Designing a minibinder for RimM

A tyrosine on a strand of ribosome maturation factor RimM, from an unclassified Spiroplasma, marks the site for a helical minibinder of 77 residues. Every structure and outcome here is computed, with no affinity measurement behind it.

Target sequence, possibly a single domain: MQYLEIAKIINTHGLLGEVKVLCNYYGQNFTKWKSNQIVYLKNNDDYQALTISKVRQHKNFLLVTFATYNKIDSVLFMKNKSLVIIDEENLSDPNFLFQNLIGYQAINNADKEVLGEIVALIDNNHTGLWQVQNQAGKTFYVPNNQFFITKVDQTKKIAYLNLISGMFNYE

Starting binder: SEEKEEREIEITMAAVAILERAGHAFDFDEVVEFFRLVFDSDEEFREFVRKVRRILKIFREEDIEPTYENVKRYLRQ

Modelled complex:
């Protein structure tokens, strides 16, 4: 049985069992973030099935509750652990990327300034970092999540970025 | 190397900028984790986390503007 990592639980939220879920590349396009769907919590070499109770968008992450886990004390152990799914479509194949941004033009969404080209992905089982190279050859990193990558135009090969002031030194 | 030092300043400034200007969206642990993959080892990452925490404390206590040059200055501590 092959598992595909789709997200990481990065913290708890509130007192009623919500957890903050930061989606990776596959998790951002995972269509089953909804009630009664099953994901697995990875704990070293063990996998625990969790049934999603509620999902809501909050800022740049998902707030998720799981059936039977309705208090903060019951979910503290989940912090910093990965959520995975059974890879029925073999999406972990290195030749299968849901969305590959290498070669895309990176544009600052706020002012439409061209920032450079996405030249690499530093990837792991949790999230990735896109490396952008500007015209002067300098590089910076953009986390692979919806807060920082707000829109992608696949036809024009443009990624629109939300950069916090000071995240990247213009010289 | 100079290239490695410049990268450290840039990543540290990026983390500080997010914490100071989007801190309602992220907590400290979330922000430093975004950059974990830049570091080859857990030791290098832990050192980065310590530096970010220290620099953020200094900037807040002494009312220092979080800029690239100020991060560069205080990273050498």
């Amino acid at each position: 049985m092959q598992y595909l990592e789709i997200a990481k639980i990065i913290n708890t939220h509130g007192l009623l069992g919500e957890v903050k879920v930061l989606c990776n590349y596959y998790g951002q396009n995972f269509t089953k973030w909804k009630s009664n769907q099953i994901v697995y919590l990875k704990n070293n070499d063990d996998y625990q099935a969790l049934t999603i109770s509620k999902v809501r968008q909050h800022k740049n992450f998902l707030l998720v509750t799981f059936a039977t886990y309705n208090k903060i004390d019951s979910v503290l152990f989940m912090k910093n652990k990965s959520l995975v799914i059974i890879d029925e479509e073999n999406l972990s194949d290195p030749n299968f990327l849901f969305q590959n941004l290498i070669g895309y033009q990176a544009i600052n969404n706020a002012d439409k300034e061209v920032l450079g080209e996405i030249v690499a992905l530093i990837d792991n089982n949790h999230t990735g970092l896109w490396q952008v190279q500007n015209q002067a050859g300098k590089t910076f990193y953009v986390p692979n999540n919806q807060f920082f990558i707000t829109k992608v135009d696949q036809t024009k090969k443009i990624a629109y970025l939300n950069l916090i002031s000071g995240m990247f030194n213009y010289e | 190397s100079e290239e490695k030092e410049e990268r450290e300043i840039e990543i540290t400034m990026a983390a500080v900028a997010i914490l100071e200007r989007a801190g309602h969206a992220f907590d400290f642990d979330e922000v430093v984790e975004f950059f974990r993959l830049v570091f080859d080892s857990d030791e290098e990452f832990r050192e980065f986390v310590r530096k970010v925490r220290r620099i953020l404390k200094i900037f807040r206590e002494e009312d220092i503007e979080p800029t690239y040059e100020n991060v560069k200055r205080y990273l050498r501590q």

The tyrosine is the target's Tyr141. Residues numbered above 100 always belong to the target; lower numbers are the binder's unless stated otherwise. Each trial modifies the best design so far and is compared with it.

1. What does I18V do in helix 1? Predicted binding is reduced. Ile18 rests against the target's Phe148 and Met167, and valine, one carbon shorter, may fill that greasy space less well. The variant has no reliable pose in which to check this.

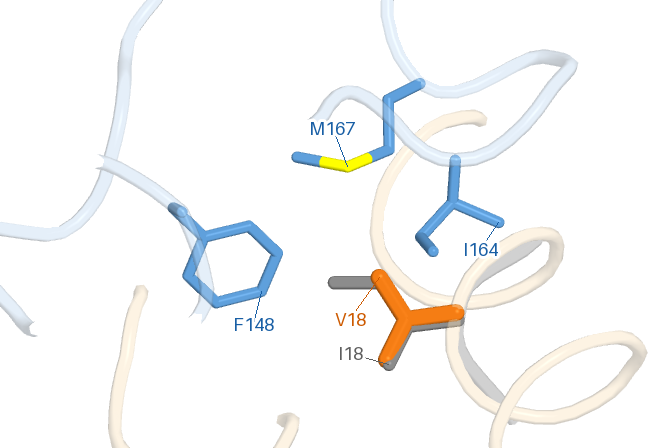
I18V, overlaid on the earlier pose by Phe148, Ile164 and Met167, with the old side chain gray, the new orange and target residues blue. In every panel, a dashed line is a polar contact in that particular model; the discussion ignores those that don't recur across predictions.

2. How do I11F, A14T, F26I and E33P fare together? They are strongly disfavored by the calculation. Originally Ile11 meets Tyr141, Ala14 meets Met167, loop residue Phe26 lies against Phe147 and Phe148, and Glu33 forms a salt bridge with the target's Lys8. The new pose is uncertain. Altered packing or a proline disrupting helix 2 could each be responsible.

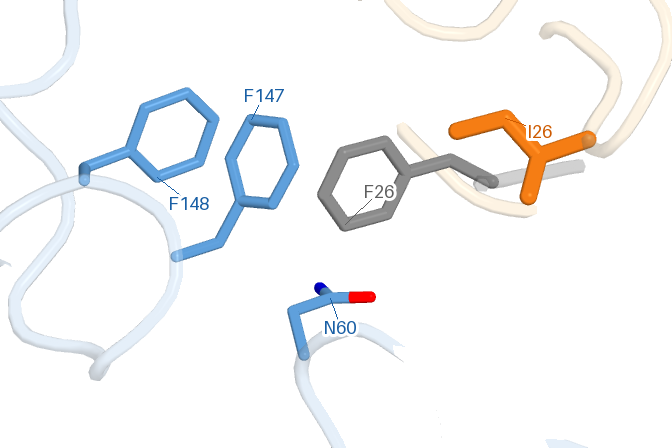
F26I, overlaid on the earlier pose near the target's Asn60, Phe147 and Phe148.

3. Does E6Q, in helix 1, make a difference? Predicted binding is essentially unchanged. Glu6 pairs with the target's Lys138, whereas neutral glutamine finds no lasting partner. The salt bridge seems dispensable, and the starting design remains the base.

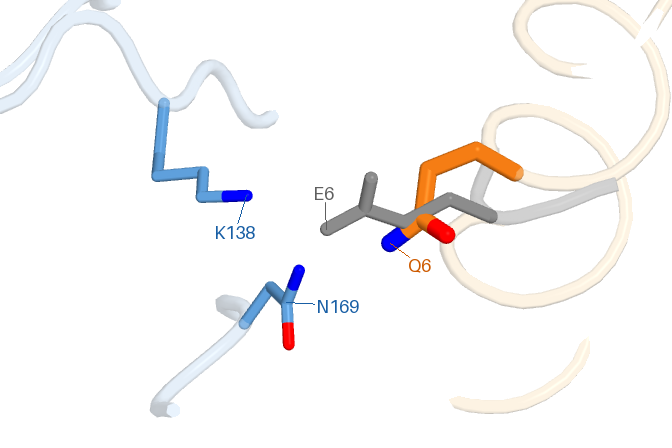
E6Q with the target's Lys138 and Asn169.

4. What follows from R7I, F34H, F35Y and L37K? The set is computed to be unfavorable. Beforehand, Arg7 lies on Tyr141. In helix 2, Phe34 covers Pro143 and Phe148, Phe35 grazes Leu129, and Leu37 sits against Ile122, Asp123, Asn124 and Gly128. Polar histidine and charged lysine may suit this packing poorly, but no dependable pose emerges and no single replacement can be blamed.

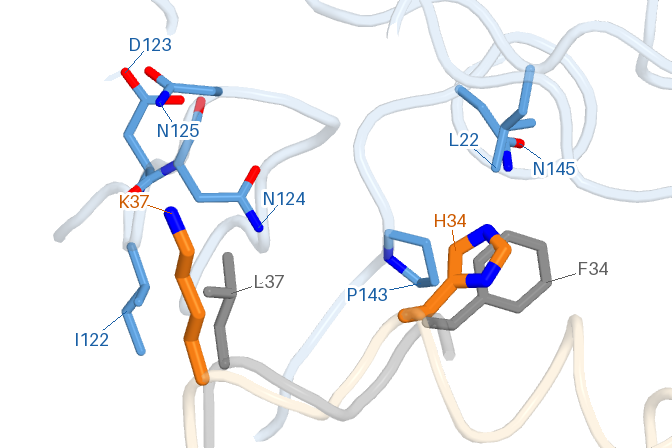
F34H and L37K, overlaid on the earlier pose near the target's Ile122, Asn124 and Pro143.

5. What comes of E8L, E10L, G23P and L37G? This variant is expected to be a much stronger binder and becomes the best design so far. Glu10 only brushes Thr139 and Met167, but Leu10 nestles against Thr139, Tyr141 and Tyr170, whose rings suit a nonpolar neighbor. Gly37 gives up leucine's packing and makes a backbone hydrogen bond to Asn124, perhaps because helix 2 can approach more closely. Positions 8 and 23 have no persistent target contact before or after. The credit belongs to the set, and all four are carried forward.

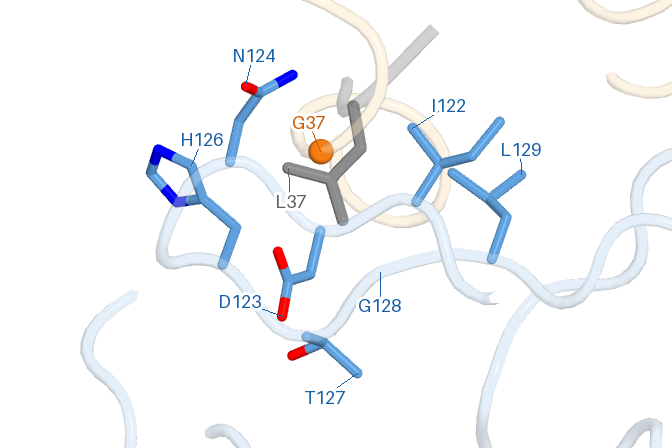
L37G beside the target's Ile122, Asp123, Asn124 and Gly128.

6. And L10E, E20I, A22Y and G37L? Predicted binding is sharply reduced. Glu10 hydrogen-bonds to Tyr170 but loses leucine's packing on Thr139 and Tyr141, while Leu37 touches Asn124 without the backbone bond. Tyr22 adds packing on Phe147 and Ile164 and a hydrogen bond to Asn162, and position 20 stays off the target. The reversals at 10 and 37 are plausible causes, though neither is tested alone.

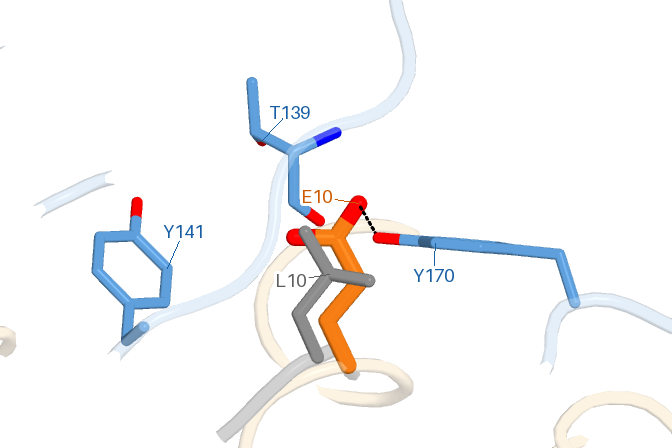
L10E among the target's Thr139, Tyr141 and Tyr170.

7. How does the complex respond to R21Y, F34M, V38L and Y68F? They are predicted to destabilize it greatly, and the binder adopts a different pose. Position 21 leaves Ile164 and Ser165 for Gly128. Met34 only skims Met167, abandoning the patch around Pro143 and Phe148 that the phenylalanine ring covers. Leu38 loses valine's contacts with Asn124 and Leu129, and Phe68 loses Tyr170. With the whole binder displaced, individual effects cannot be separated.

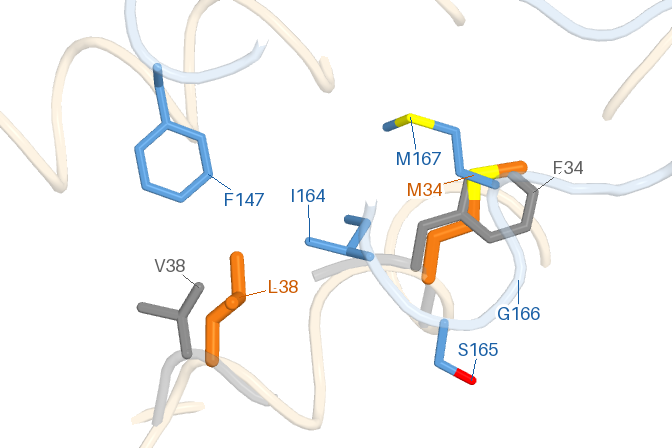
F34M and V38L, with the old binder overlaid on the new pose, near the target's Phe147, Ile164 and Met167.

8. What is the effect of M13K in helix 1? Predicted binding stays about level. Met13 leans on Phe168 and Asn169; lysine instead hydrogen-bonds to the backbone of Gly166 and to Asn169. Polar bonds apparently compensate for lost packing along this loop. Methionine is retained.

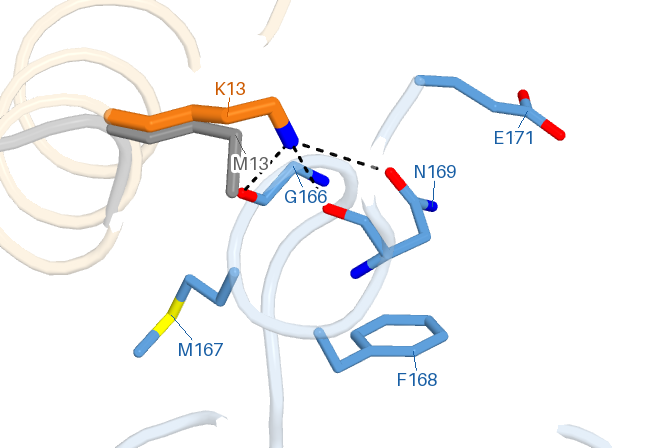
M13K by the target's Gly166, Phe168 and Asn169.

9. Does V38I in helix 2 matter? The calculation shows no real preference. Isoleucine keeps valine's backbone bond to Asn124 and its contact with Leu129, and also reaches Ile122 and Tyr141. The extra packing brings no evident gain, so valine stays.

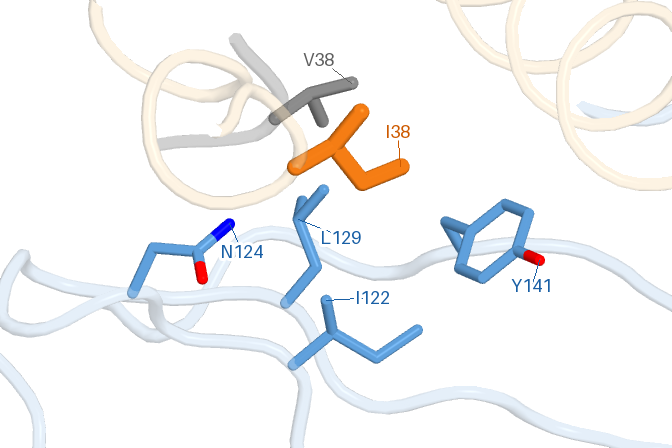
V38I with the target's Ile122, Asn124, Leu129 and Tyr141.

10. What about F35Y by itself, also in helix 2? It is favored by the calculation and joins the best design so far. Both rings lie against Leu129 and Pro143, and no hydrogen bond to the target appears for the new hydroxyl, so the contacts leave the gain unexplained. The same replacement is part of trial 4, which shows how a group can conceal a member that helps in another setting.

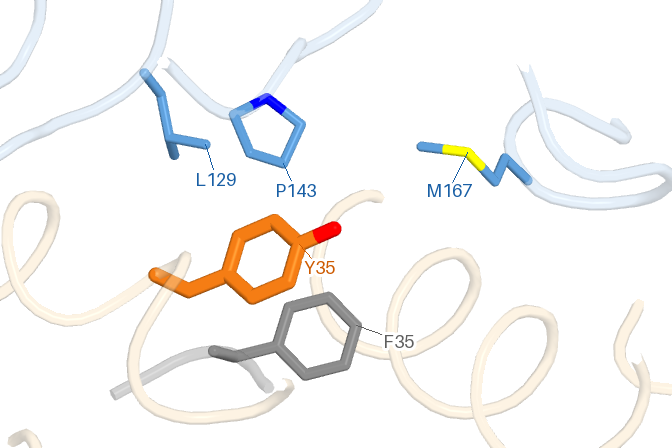
F35Y near the target's Leu129, Pro143 and Met167.

11. Where does T67I, in the loop before helix 4, lead? Predicted binding hardly moves. Threonine touches Asn169 and Glu171, and isoleucine only Glu171. These polar neighbors probably offer little to a greasier side chain, and threonine is kept.

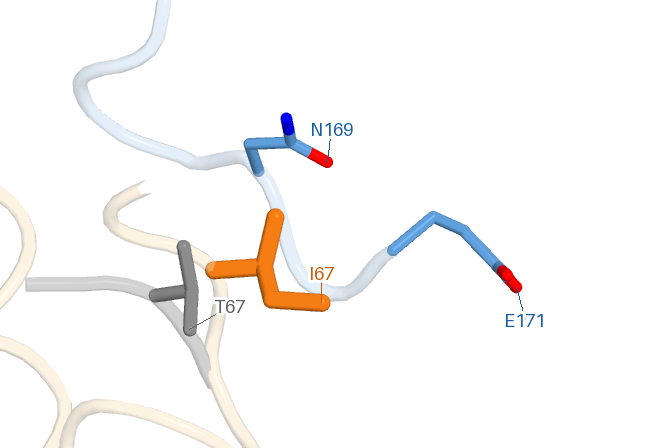
T67I beside the target's Asn169 and Glu171.

12. How do E20I, Y35F, G37L and V52A turn out? The result is expected to be a far weaker binder. Leu37 again trades the backbone bond to Asn124 for simple packing. Phe35 still meets Leu129 and Pro143 but undoes the preceding gain. Neither position 20 nor position 52 engages the target, though shrinking Val52 could loosen the binder's own fold.

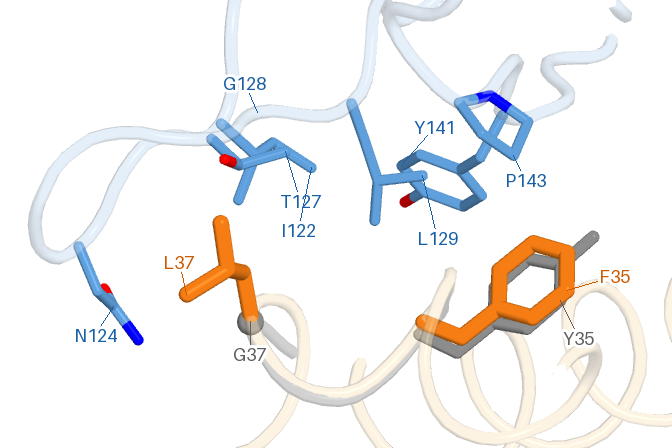
G37L and Y35F, with the old binder overlaid on the new pose, near the target's Asn124, Leu129 and Pro143.

13. What happens with R21N, R36Q, V38I and Y68R? Together they are computed to be unfavorable. The shorter Asn21 scarcely reaches Ile164 and Ser165, and Gln36 loses arginine's contact with His126. Arg68 lacks tyrosine's backbone bond to Asn169 and only grazes Tyr170. Ile38 adds contact with Tyr141 and is neutral alone in trial 9, so suspicion falls on the other three.

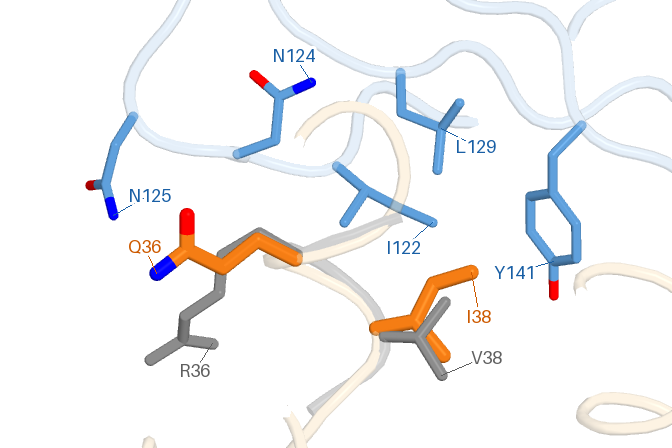
V38I and R36Q, with the old binder overlaid on the new pose, near the target's Asn124, Leu129 and Tyr141.

14. What do R7K, A25Q, F26W and F34A bring? They are heavily disfavored by the calculation. Arg7 packs against Ile122 and Tyr141 and hydrogen-bonds to the latter, while Phe26 and Phe34 flank Phe148. None of the new residues holds a stable target contact, including Gln25, whose predecessor has none either. Alanine may be too small and tryptophan too bulky for this aromatic patch.

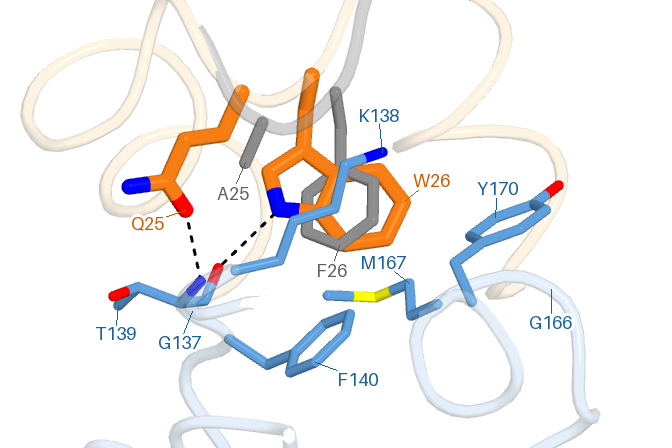
F26W and A25Q, with the old binder overlaid on the new pose, near the target's Thr139, Phe140 and Met167.

15. How do R21I, H24L, G37F and E69N perform? Predicted binding falls steeply. Before the change, Arg21 lies along Ile164 and Ser165, Gly37 bonds to Asn124, Glu69 touches Glu171, and His24 has no regular partner. A ring at 37 could crowd the target's loop, but without a trustworthy pose this remains an inference.

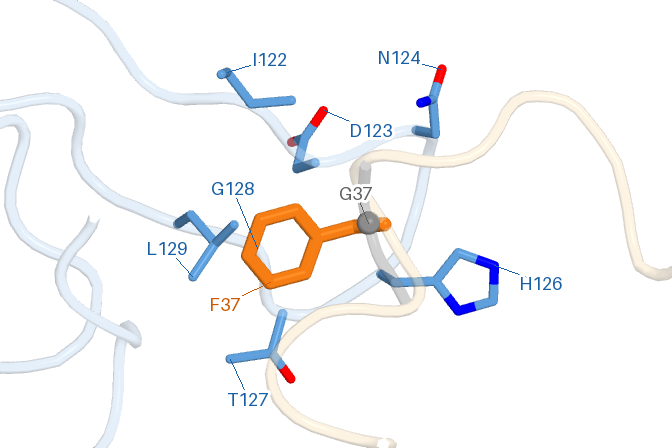
G37F, overlaid on the earlier pose by the target's Asp123, Asn124 and Gly128.

The best design overall comes from trial 10 and carries E8L, E10L, G23P, F35Y and L37G. It is expected to be a much stronger binder than the start, and its interface is modelled with confidence.

Final binder: SEEKEERLILITMAAVAILERAPHAFDFDEVVEFYRGVFDSDEEFREFVRKVRRILKIFREEDIEPTYENVKRYLRQ

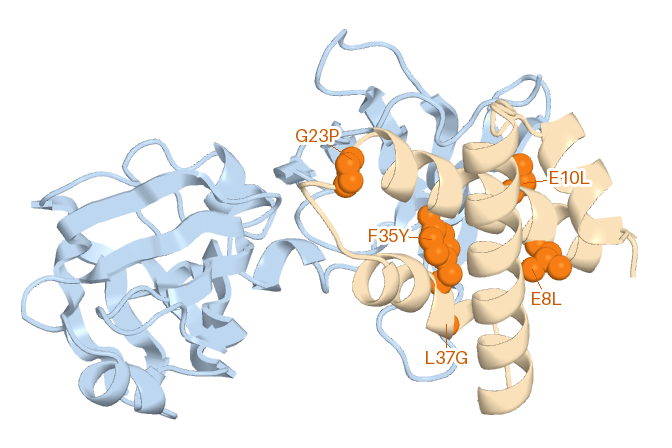
The final complex, with the target pale blue, the binder pale orange and side chains that differ from the start as orange spheres.

For this target, the predictions favor a largely nonpolar face: leucine at binder position 10 against Tyr141 and Tyr170, isoleucine at 18 against Phe148 and Met167, phenylalanines at 26 and 34 around Phe148, and tyrosine at 35 on Leu129 and Pro143. They also favor glycine at 37, whose backbone bonds to Asn124, and keeping Arg7, Arg21 and Tyr68, which combine packing with hydrogen-bonding capacity. Only the preferences at 18 and 35 rest on single replacements; the others are inferred from groups.

Positions 6, 13, 38 and 67 tolerate the individual replacements tried. The calculations argue against shortening Ile18 and, less directly, against returning glutamate to 10, adding bulk at 37 or replacing the rings at 26 and 34.